# Nanobody design against a type-4 uracil-DNA glycosylase from Chloroflexota

Target sequence: MFELQNIRTQIEKCTLCQIHSSKNKTVPGEGNLTPEIMIIGEAPGKNEDLQGKPFVGAAGKILDQLLSSIKLSRDQVFITNMIKCRPPNNRDPLDQEIDNCANFLNEQIHFLKPKMIVTLGRYSFSKFLPDRLISHDRGKLFKWKNVFIYPVYHPAAALRNSSIKIKLEEDFLGIIKSLKKIKSNPNTKQKNKYKENEQLSSL

Starting nanobody, numbered sequentially rather than by an antibody scheme: QVQLVESGGGLVQAGDSLRLSCAASGRTSSLQAMGWFRQAPGKERERVASIYLKGDRTDYADSVKGRFTISRDNAKRTLYLQMNTLKPEDTAVYYCAALKNLNTLYWGQGTQVTVSS

Folding the sequences together gives this model.
């Protein structure tokens, strides 16, 4: 619990990559500190950089709508990104930048102990399941170590594409059903029924 | 917005027990965790024990496991630390802490615990 505060402090002091010199604020993440659901996006944008909070711009408004559609609020989940600093001009993060930041995310997952991680977009999905395609695997549940991965498109992609927004809405409705299925497993013994990377086909 | 006031510190002998209290006031409903920290002279502040307010998990430093017990009384908004089998190494200023979110951490002013041999 308080270890997450130490990780936040380390993120604020971090100089591991060149993004440090161009950012305004770090964006460590926020929300429930004992979450069942952790949400992982890609990188902070302009509004996130200015406010130090994840998903507070236009994509963040779509995320709020999606959470509301399944009767969740931000304080019921933990929200963060792959990297904690805004890349210049909102470019996609470089592989080196993701690698330099990866320890913070790994430590956050370790101490938060979520039951399910909802990945927003291809970069966050690839962190866990690099051999899978988000266009094929969105809205499906996969096991990764002792946590489950539920990939969906990034909300930013829905800003100008109503087809993606519809798919996001459908996939968000599946989150609660997937979480119920995870919680109904009789603990660690059902891990043996699901291979790493195995899709849960019965949702 | 949240005030924390510790009490129950003092001078005791090795092997004695002591119970610390932390009264929380203000807007406490948004807190997610509380804990006890200690700082001995010349050392960094360290976590002693913590409790999750939105669940049932407790965590302890290895040096105090089996001797110290963290608990709370939600009706009184009070956090406790029962310290049994005290050792001279437990001598420190003990601080109550409360965590609202990653950016908001509240501290009490501390209470001195001194364990003589």
């Amino acid at each position: 619990m308080f270890e997450l505060q130490n990780i936040r402090t380390q993120i604020e002091k971090c100089t591991l990559c060149q993004i440090h010199s161009s950012k305004n604020k770090t964006v460590p993440g926020e929300g429930n500190l004992t979450p069942e659901i952790m949400i992982i996006g890609e990188a902070p944008g302009k509004n996130e950089d200015l406010q130090g909070k994840p998903f507070v711009g236009a994509a963040g408004k779509i995320l709020d709508q999606l959470l509301s559609s399944i009767k969740l609020s931000r304080d019921q989940v933990f929200i963060t990104n792959m990297i904690k600093c805004r890349p210049p001009n909102n470019r996609d993060p470089l592989d080196q930048e993701i690698d330099n930041c990866a320890n913070f995310l790994n430590e956050q997952i370790h101490f938060l102990k979520p039951k399910m991680i909802v990945t927003l977009g291809r970069y966050s999905f690839s962190k866990f399941l690099p051999d899978r395609l988000i266009s094929h695997d969105r809205g499906k549940l996969f096991k990764w170590k002792n946590v489950f991965i539920y990939p969906v498109y990034h909300p930013a992609a829905a800003l100008r594409n109503s087809s993606i927004k519809i798919k996001l809405e459908e996939d968000f409705l599946g989150i609660i059903k997937s979480l119920k299925k995870i919680k109904s497993n009789p603990n660690t013994k059902q891990k043996n029924k699901y291979k790493e990377n195995e899709q849960l086909s019965s949702l | 917005q949240v005030q924390l006031v510790e009490s129950g510190g003092g001078l005791v002998q090795a092997g004695d027990s002591l119970r610390l209290s932390c009264a929380a006031s203000g807007r406490t409903s948004s807190l997610q965790a509380m804990g006890w920290f200690r700082q001995a002279p010349g050392k960094e502040r360290e976590r002693v024990a913590s409790i999750y307010l939105k669940g049932d998990r407790t965590d302890y430093a290895d040096s105090v496991k089996g001797r110290f017990t963290i608990s709370r009384d939600n009706a009184k908004r009070t956090l406790y630390l029962q310290m049994n089998t005290l050792k001279p190494e437990d001598t420190a200023v003990y601080y109550c802490a409360a965590l609202k979110n990653l950016n908001t951490l509240y501290w009490g002013q501390g209470t001195q615990v001194t364990v003589s041999s």

All structures and outcomes here are computational predictions, and none has been tested in an experiment.

## Step 1: Q32→N and Y52→F

Swapping Q32→N in CDR1 together with Y52→F in CDR2 was predicted to be strongly deleterious. In the starting design, the first template, Q32 lay against target L33 and hydrogen-bonded to the backbone of target G31 and L33. Y52 rested on the target's M1 and T34 and hydrogen-bonded to the M1 backbone. The variant could not be placed reliably. A shorter amide and a missing hydroxyl might each have cost hydrogen bonds, but their effects could not be separated.

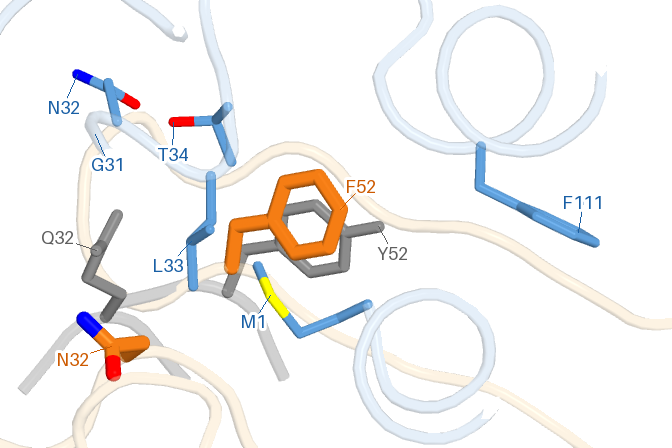
Q32→N and Y52→F near target M1, G31, L33 and T34, with old side chains in gray, new ones in orange and target residues in blue. Dashes in these pictures mark polar contacts in a single prediction; the description keeps to bonds found in a majority of the models.

## Step 2: L99→E

The CDR3 swap L99→E was computed to be highly unfavorable. The leucine had nestled against target M1, F2 and L33, all hydrophobic, and with glutamate no dependable binding mode emerged. A carboxylate pays heavily for leaving water, and these neighbors probably offered little in return.

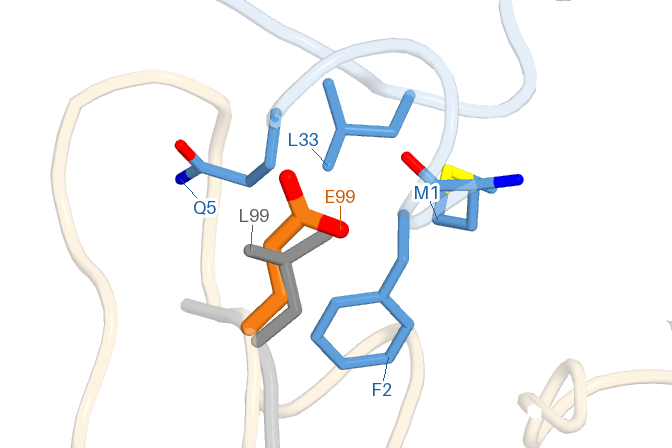
L99→E beside target M1, F2, Q5 and L33.

## Step 3: L102→I and N103→D

With L102→I and N103→D in CDR3, the nanobody was predicted to bind worse. L102 had fitted among target L4, R8, L33 and F78, its backbone hydrogen-bonding to Q5 and R8, while N103 only grazed Q5, R8 and E12. The variant's placement was uncertain. Isoleucine's earlier branching may have spoiled the fit, or aspartate may have been repelled by target E12.

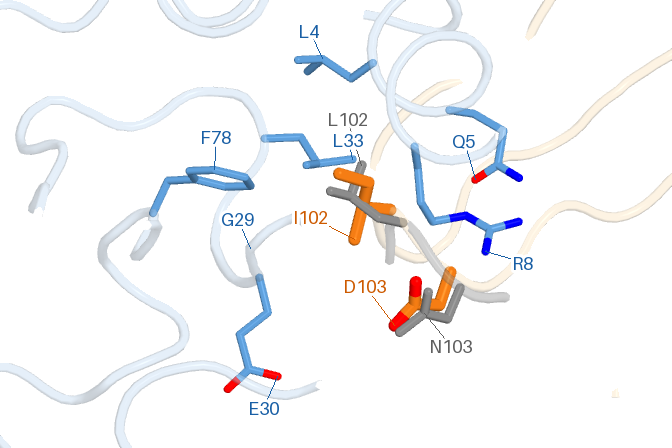
L102→I and N103→D with target L4, Q5, R8, L33 and F78.

## Step 4: K54→R and L99→I

Pairing K54→R in CDR2 with L99→I was predicted to be neutral. Position 54 stayed peripheral, brushing target D75 instead of T34. I99 held on to target M1 and F2 and exchanged L33 for Q5, suggesting that another aliphatic side chain of leucine's size could serve here. The starting design remained the template.

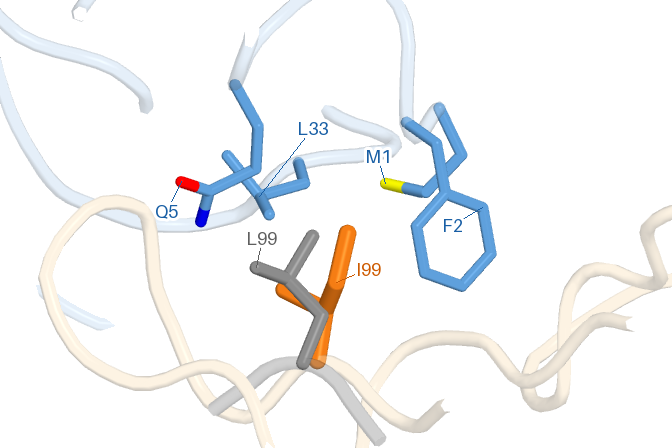
L99→I against target M1, F2, Q5 and L33.

## Step 5: S50→E and K54→R

The CDR2 swaps S50→E and K54→R were together computed to be favorable. Serine had touched only target F2, whereas the longer glutamate lay along both M1 and F2 and hydrogen-bonded to the M1 backbone, though it came close to the like-charged E3. R54 now formed a hydrogen bond to the backbone of target D75. Elsewhere, binder L99 gained contact with Q5 and binder R57 left K113.

The new backbone bonds plausibly outweighed the repulsion, although neither swap was tested alone. Both entered the template.

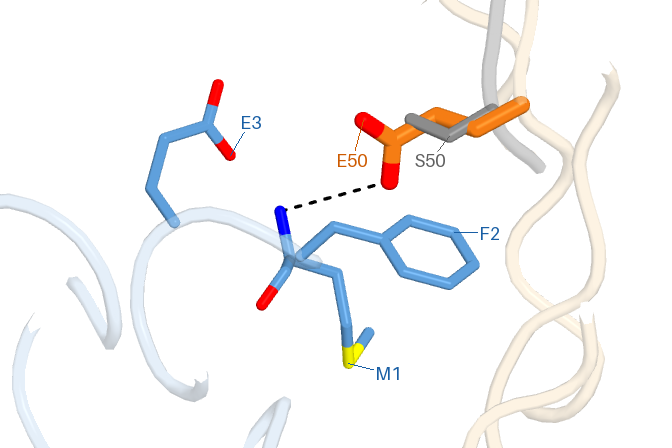
S50→E next to target M1, F2 and E3.

## Step 6: E50→F

E50→F was predicted to be deleterious. Phenylalanine still met target F2 but gave up the contact and hydrogen bond with M1. Binder A97 also lost F2, and binder D59 approached the like-charged E3, though R57 regained K113. Reaching the M1 backbone with a polar group apparently mattered more than adding hydrophobic bulk.

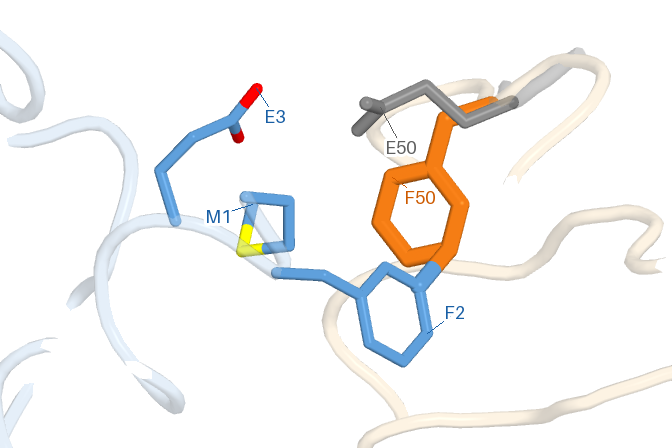
E50→F with target M1, F2 and E3.

## Step 7: G55→S

The computed effect of G55→S in CDR2 was neutral. Neither residue made lasting contact with the target. Neighboring R54 picked up a hydrogen bond to target N32, but this brought no clear advantage, and the template kept its glycine.

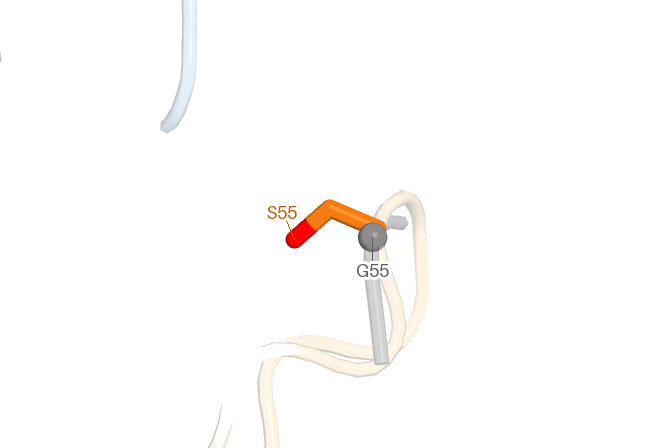
G55→S, with no target residue near enough to be shown.

## Step 8: N103→Y

N103→Y was predicted to be beneficial. In the template, asparagine hydrogen-bonded to target R8. Tyrosine instead lay against R8 and P28 and hydrogen-bonded to the backbone of G29, which binder L102 now touched as well. An aromatic ring offers a broad face to arginine and proline while carrying its hydroxyl far out, and this probably let it cover more of the target. Y103 was carried forward.

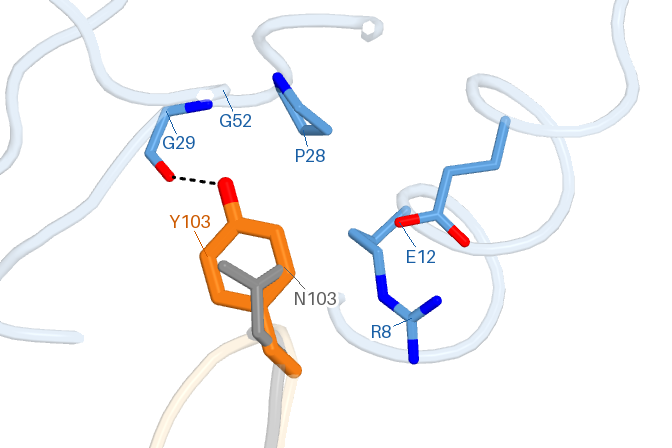
N103→Y among target R8, E12, P28 and G29.

## Step 9: M34→F and L99→N

Combining M34→F in CDR1 with L99→N gave a design predicted to bind much worse. Position 34 was marginal either way, skimming target F2 before and M1 after. Asparagine at 99 retained only M1 out of leucine's contacts with target M1, F2, Q5 and L33. Binder A33 also lost F2, and L102 lost P28 and G29.

New hydrogen bonds from binder E50, R57 and N101 did not compensate. A polar group in the hydrophobic patch was a likely cause, echoing step 2, but F34 may also have disturbed the nanobody's own packing.

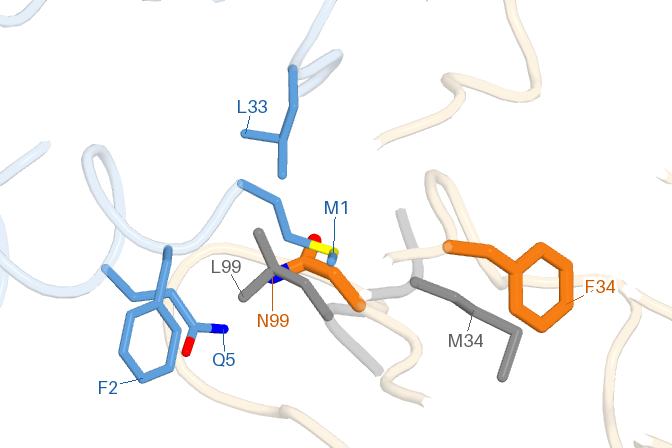
L99→N and M34→F near target M1, F2, Q5 and L33.

## Step 10: L105→P

L105→P in CDR3 was computed to be unfavorable. Leucine had spanned target F2 and Q5, but proline reached only Q5. Binder A33 again lost F2, and L102 parted from P28 and G29. Proline's compact ring probably left F2 less covered, and its constrained backbone may have shifted the loop.

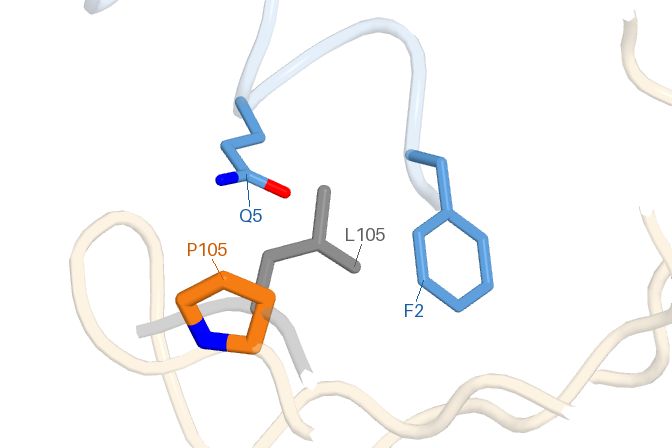
L105→P beside target F2 and Q5.

## Step 11: Y52→G

With Y52→G, the nanobody was predicted to bind better. Tyrosine's packing against target M1 and T34 and its hydrogen bond to the M1 backbone disappeared, leaving only a faint touch on M1. Binder L102 also lost P28 and G29. However, binder R57 gained a hydrogen bond to the backbone of target L112, and binder E50 was no longer close to E3.

The contacts explained this only in part. Removing the ring may have let CDR2 settle more comfortably, so a residue that touches the target is not necessarily helping. The swap became part of the template.

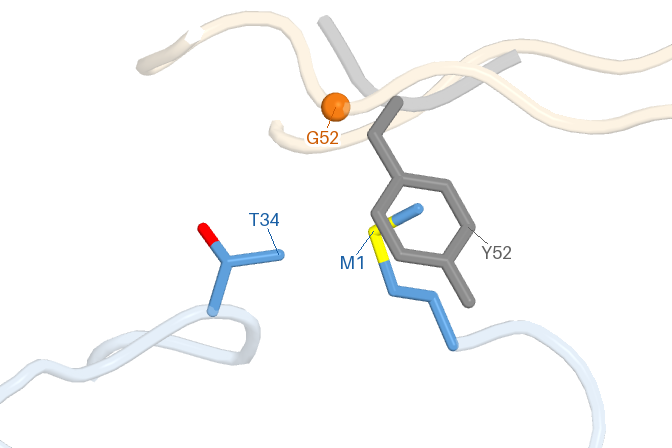
Y52→G near target M1 and T34.

## Step 12: Q32→N and E50→S

Q32→N together with the reversion E50→S was predicted to be deleterious. The shorter amide at 32 kept its packing and hydrogen bond with target L33 but no longer reached the G31 backbone. S50 retained F2 and lost M1 altogether. A salt bridge returned between framework R47 and target E3, without making up the difference. Both shortened side chains had surrendered a bond to the target backbone, so either or both could have been responsible.

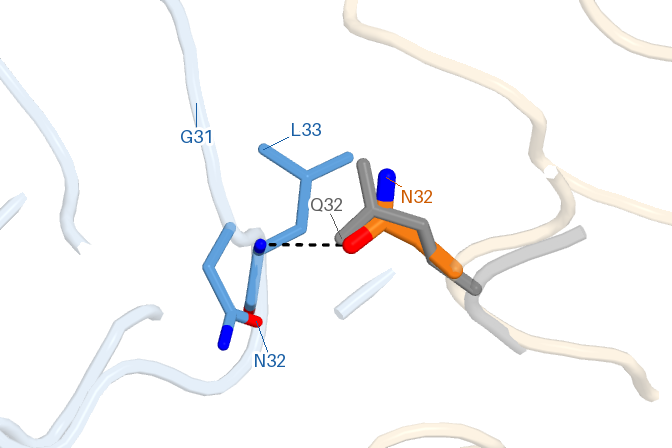
Q32→N beside target G31, N32 and L33.

## Step 13: A97→G

The swap A97→G in CDR3 was computed to be neutral. Losing the methyl group reduced the contact with target F2 to a graze. That small contact seemed dispensable, perhaps because several other binder residues surrounded F2. Alanine stayed in the template.

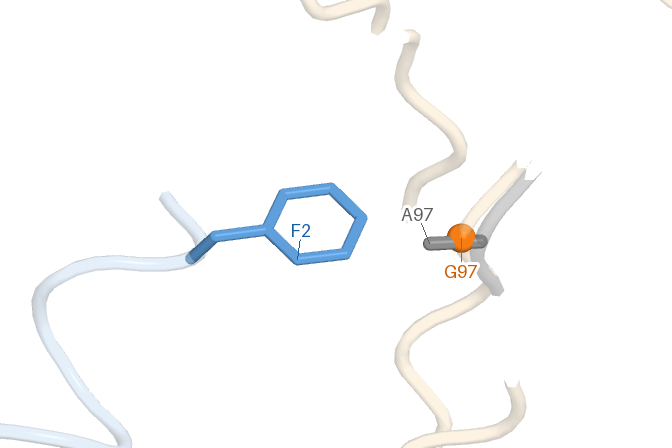
A97→G next to target F2.

## Step 14: A98→I

One position along, A98→I was predicted to be strongly deleterious. Both residues scarcely touched target F2, so direct contact did not account for the result. Farther away, binder Q32 lost its hydrogen bond to target G31 and R54 lost its bond to D75. Binder E50 and D59 both came near the like-charged E3, while L102 regained G29. The bulky, branched side chain may have crowded the base of CDR3 and displaced the neighboring loops.

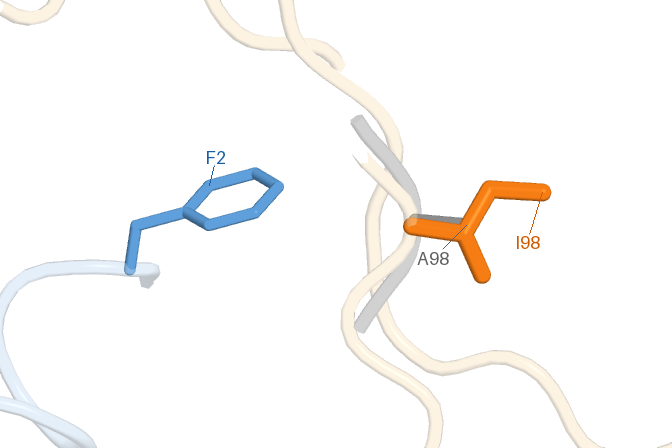
A98→I near target F2.

## Step 15: Y103→T

Y103→T yielded a nanobody predicted to bind worse. By this point the tyrosine's only steady partner was target R8, which threonine also touched, but the backbone of binder L102 lost its hydrogen bond to R8. The large ring may have helped hold that arginine against the loop in a way that neither threonine nor the original asparagine matched.

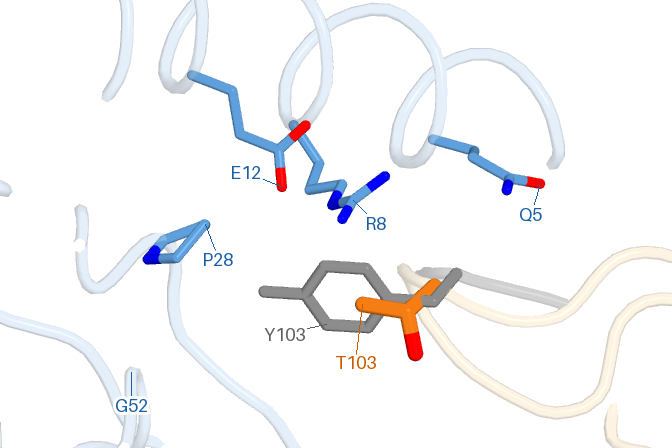
Y103→T with target Q5, R8, E12 and P28.

## Step 16: L105→F

L105→F was computed to be unfavorable. Like proline in step 10, phenylalanine kept target Q5 and lost F2. Since a smaller and a larger nonpolar residue gave up the same contact, leucine's shape appeared to matter more than hydrophobicity alone.

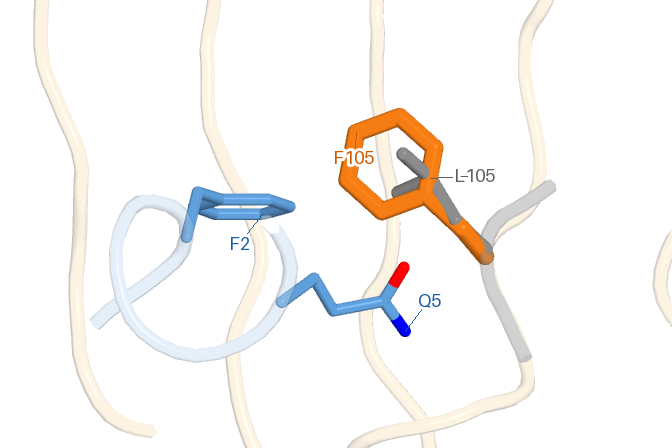
L105→F alongside target F2 and Q5.

## Step 17: E50→M and L99→F

Making E50→M and L99→F together was predicted to be severely deleterious. The nanobody docked in a different way, and both positions left target M1 and F2. M50 rested on T34, while F99 lay against L33 and F111. Methionine could not reproduce glutamate's hydrogen bond to M1, and phenylalanine may have been too large for leucine's niche, but the shift could not be assigned to either alone.

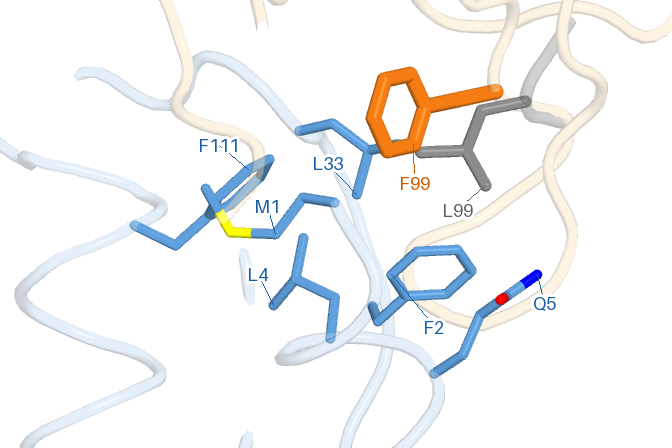
L99→F among target M1, F2, L33 and F111.

## Step 18: L99→V

With L99→V, binding was predicted to be worse. Valine retained target F2 but lost M1 and L33. The backbones of binder N101 and L102 gained hydrogen bonds to target Q5, and L102 touched G29 again, without offsetting the loss. Valine had suitable chemistry but, being one carbon shorter, probably could not span the patch.

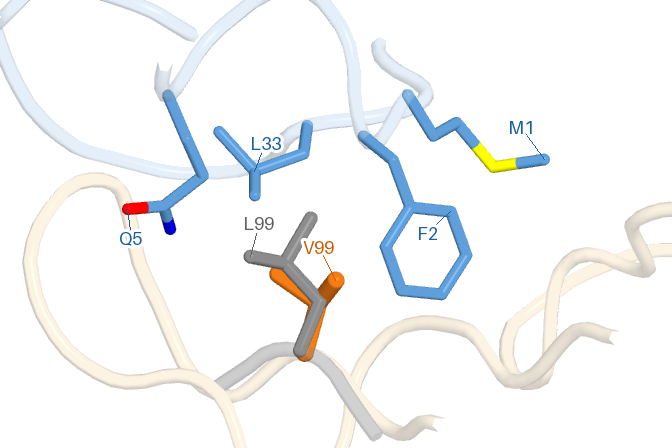
L99→V with target M1, F2, Q5 and L33.

## The final design

The best design was the template from step 11, carrying S50→E, Y52→G, K54→R and N103→Y. It was predicted to bind far better than the starting nanobody, and its interface was modelled with confidence.

Final sequence: QVQLVESGGGLVQAGDSLRLSCAASGRTSSLQAMGWFRQAPGKERERVAEIGLRGDRTDYADSVKGRFTISRDNAKRTLYLQMNTLKPEDTAVYYCAALKNLYTLYWGQGTQVTVSS

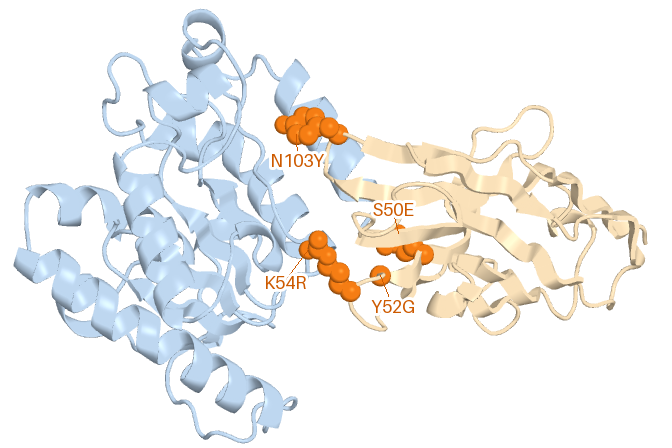
The whole final complex, with the target in pale blue, the nanobody in pale orange and the side chains that differ from the start as orange spheres.

## What this target wants from a binder

The predictions favored a close hydrophobic fit around the target's M1, F2 and L33. Binder L99 touched all three, L105 bridged F2 and Q5, and L102 sat among L4, R8, L33 and F78, with smaller contributions from A33, F37 and A97. Leucine was the preferred side chain at 105 and at 99, where isoleucine appeared tolerable in a paired swap. The case for leucine at 102 rested on its contacts and on one paired swap.

Around that core, the favored designs used long polar side chains to reach the target's backbone: Q32 to G31 and L33, E50 to M1, R54 to D75, and R57 to F111 and L112. They also placed an aromatic residue at 103 against target R8, and did better with glycine than tyrosine at 52. Positions 55 and 97 tolerated the small changes tried.

The predictions argued against charged, polar or shorter residues at 99, and against proline or phenylalanine at 105. They also disfavored phenylalanine at 50, a small residue at 103, and added bulk at 98, even though that position hardly met the target. Shortening Q32 and placing an aromatic ring at 99 were suspect too, although these swaps, like the asparagine at 99, were seen only alongside others.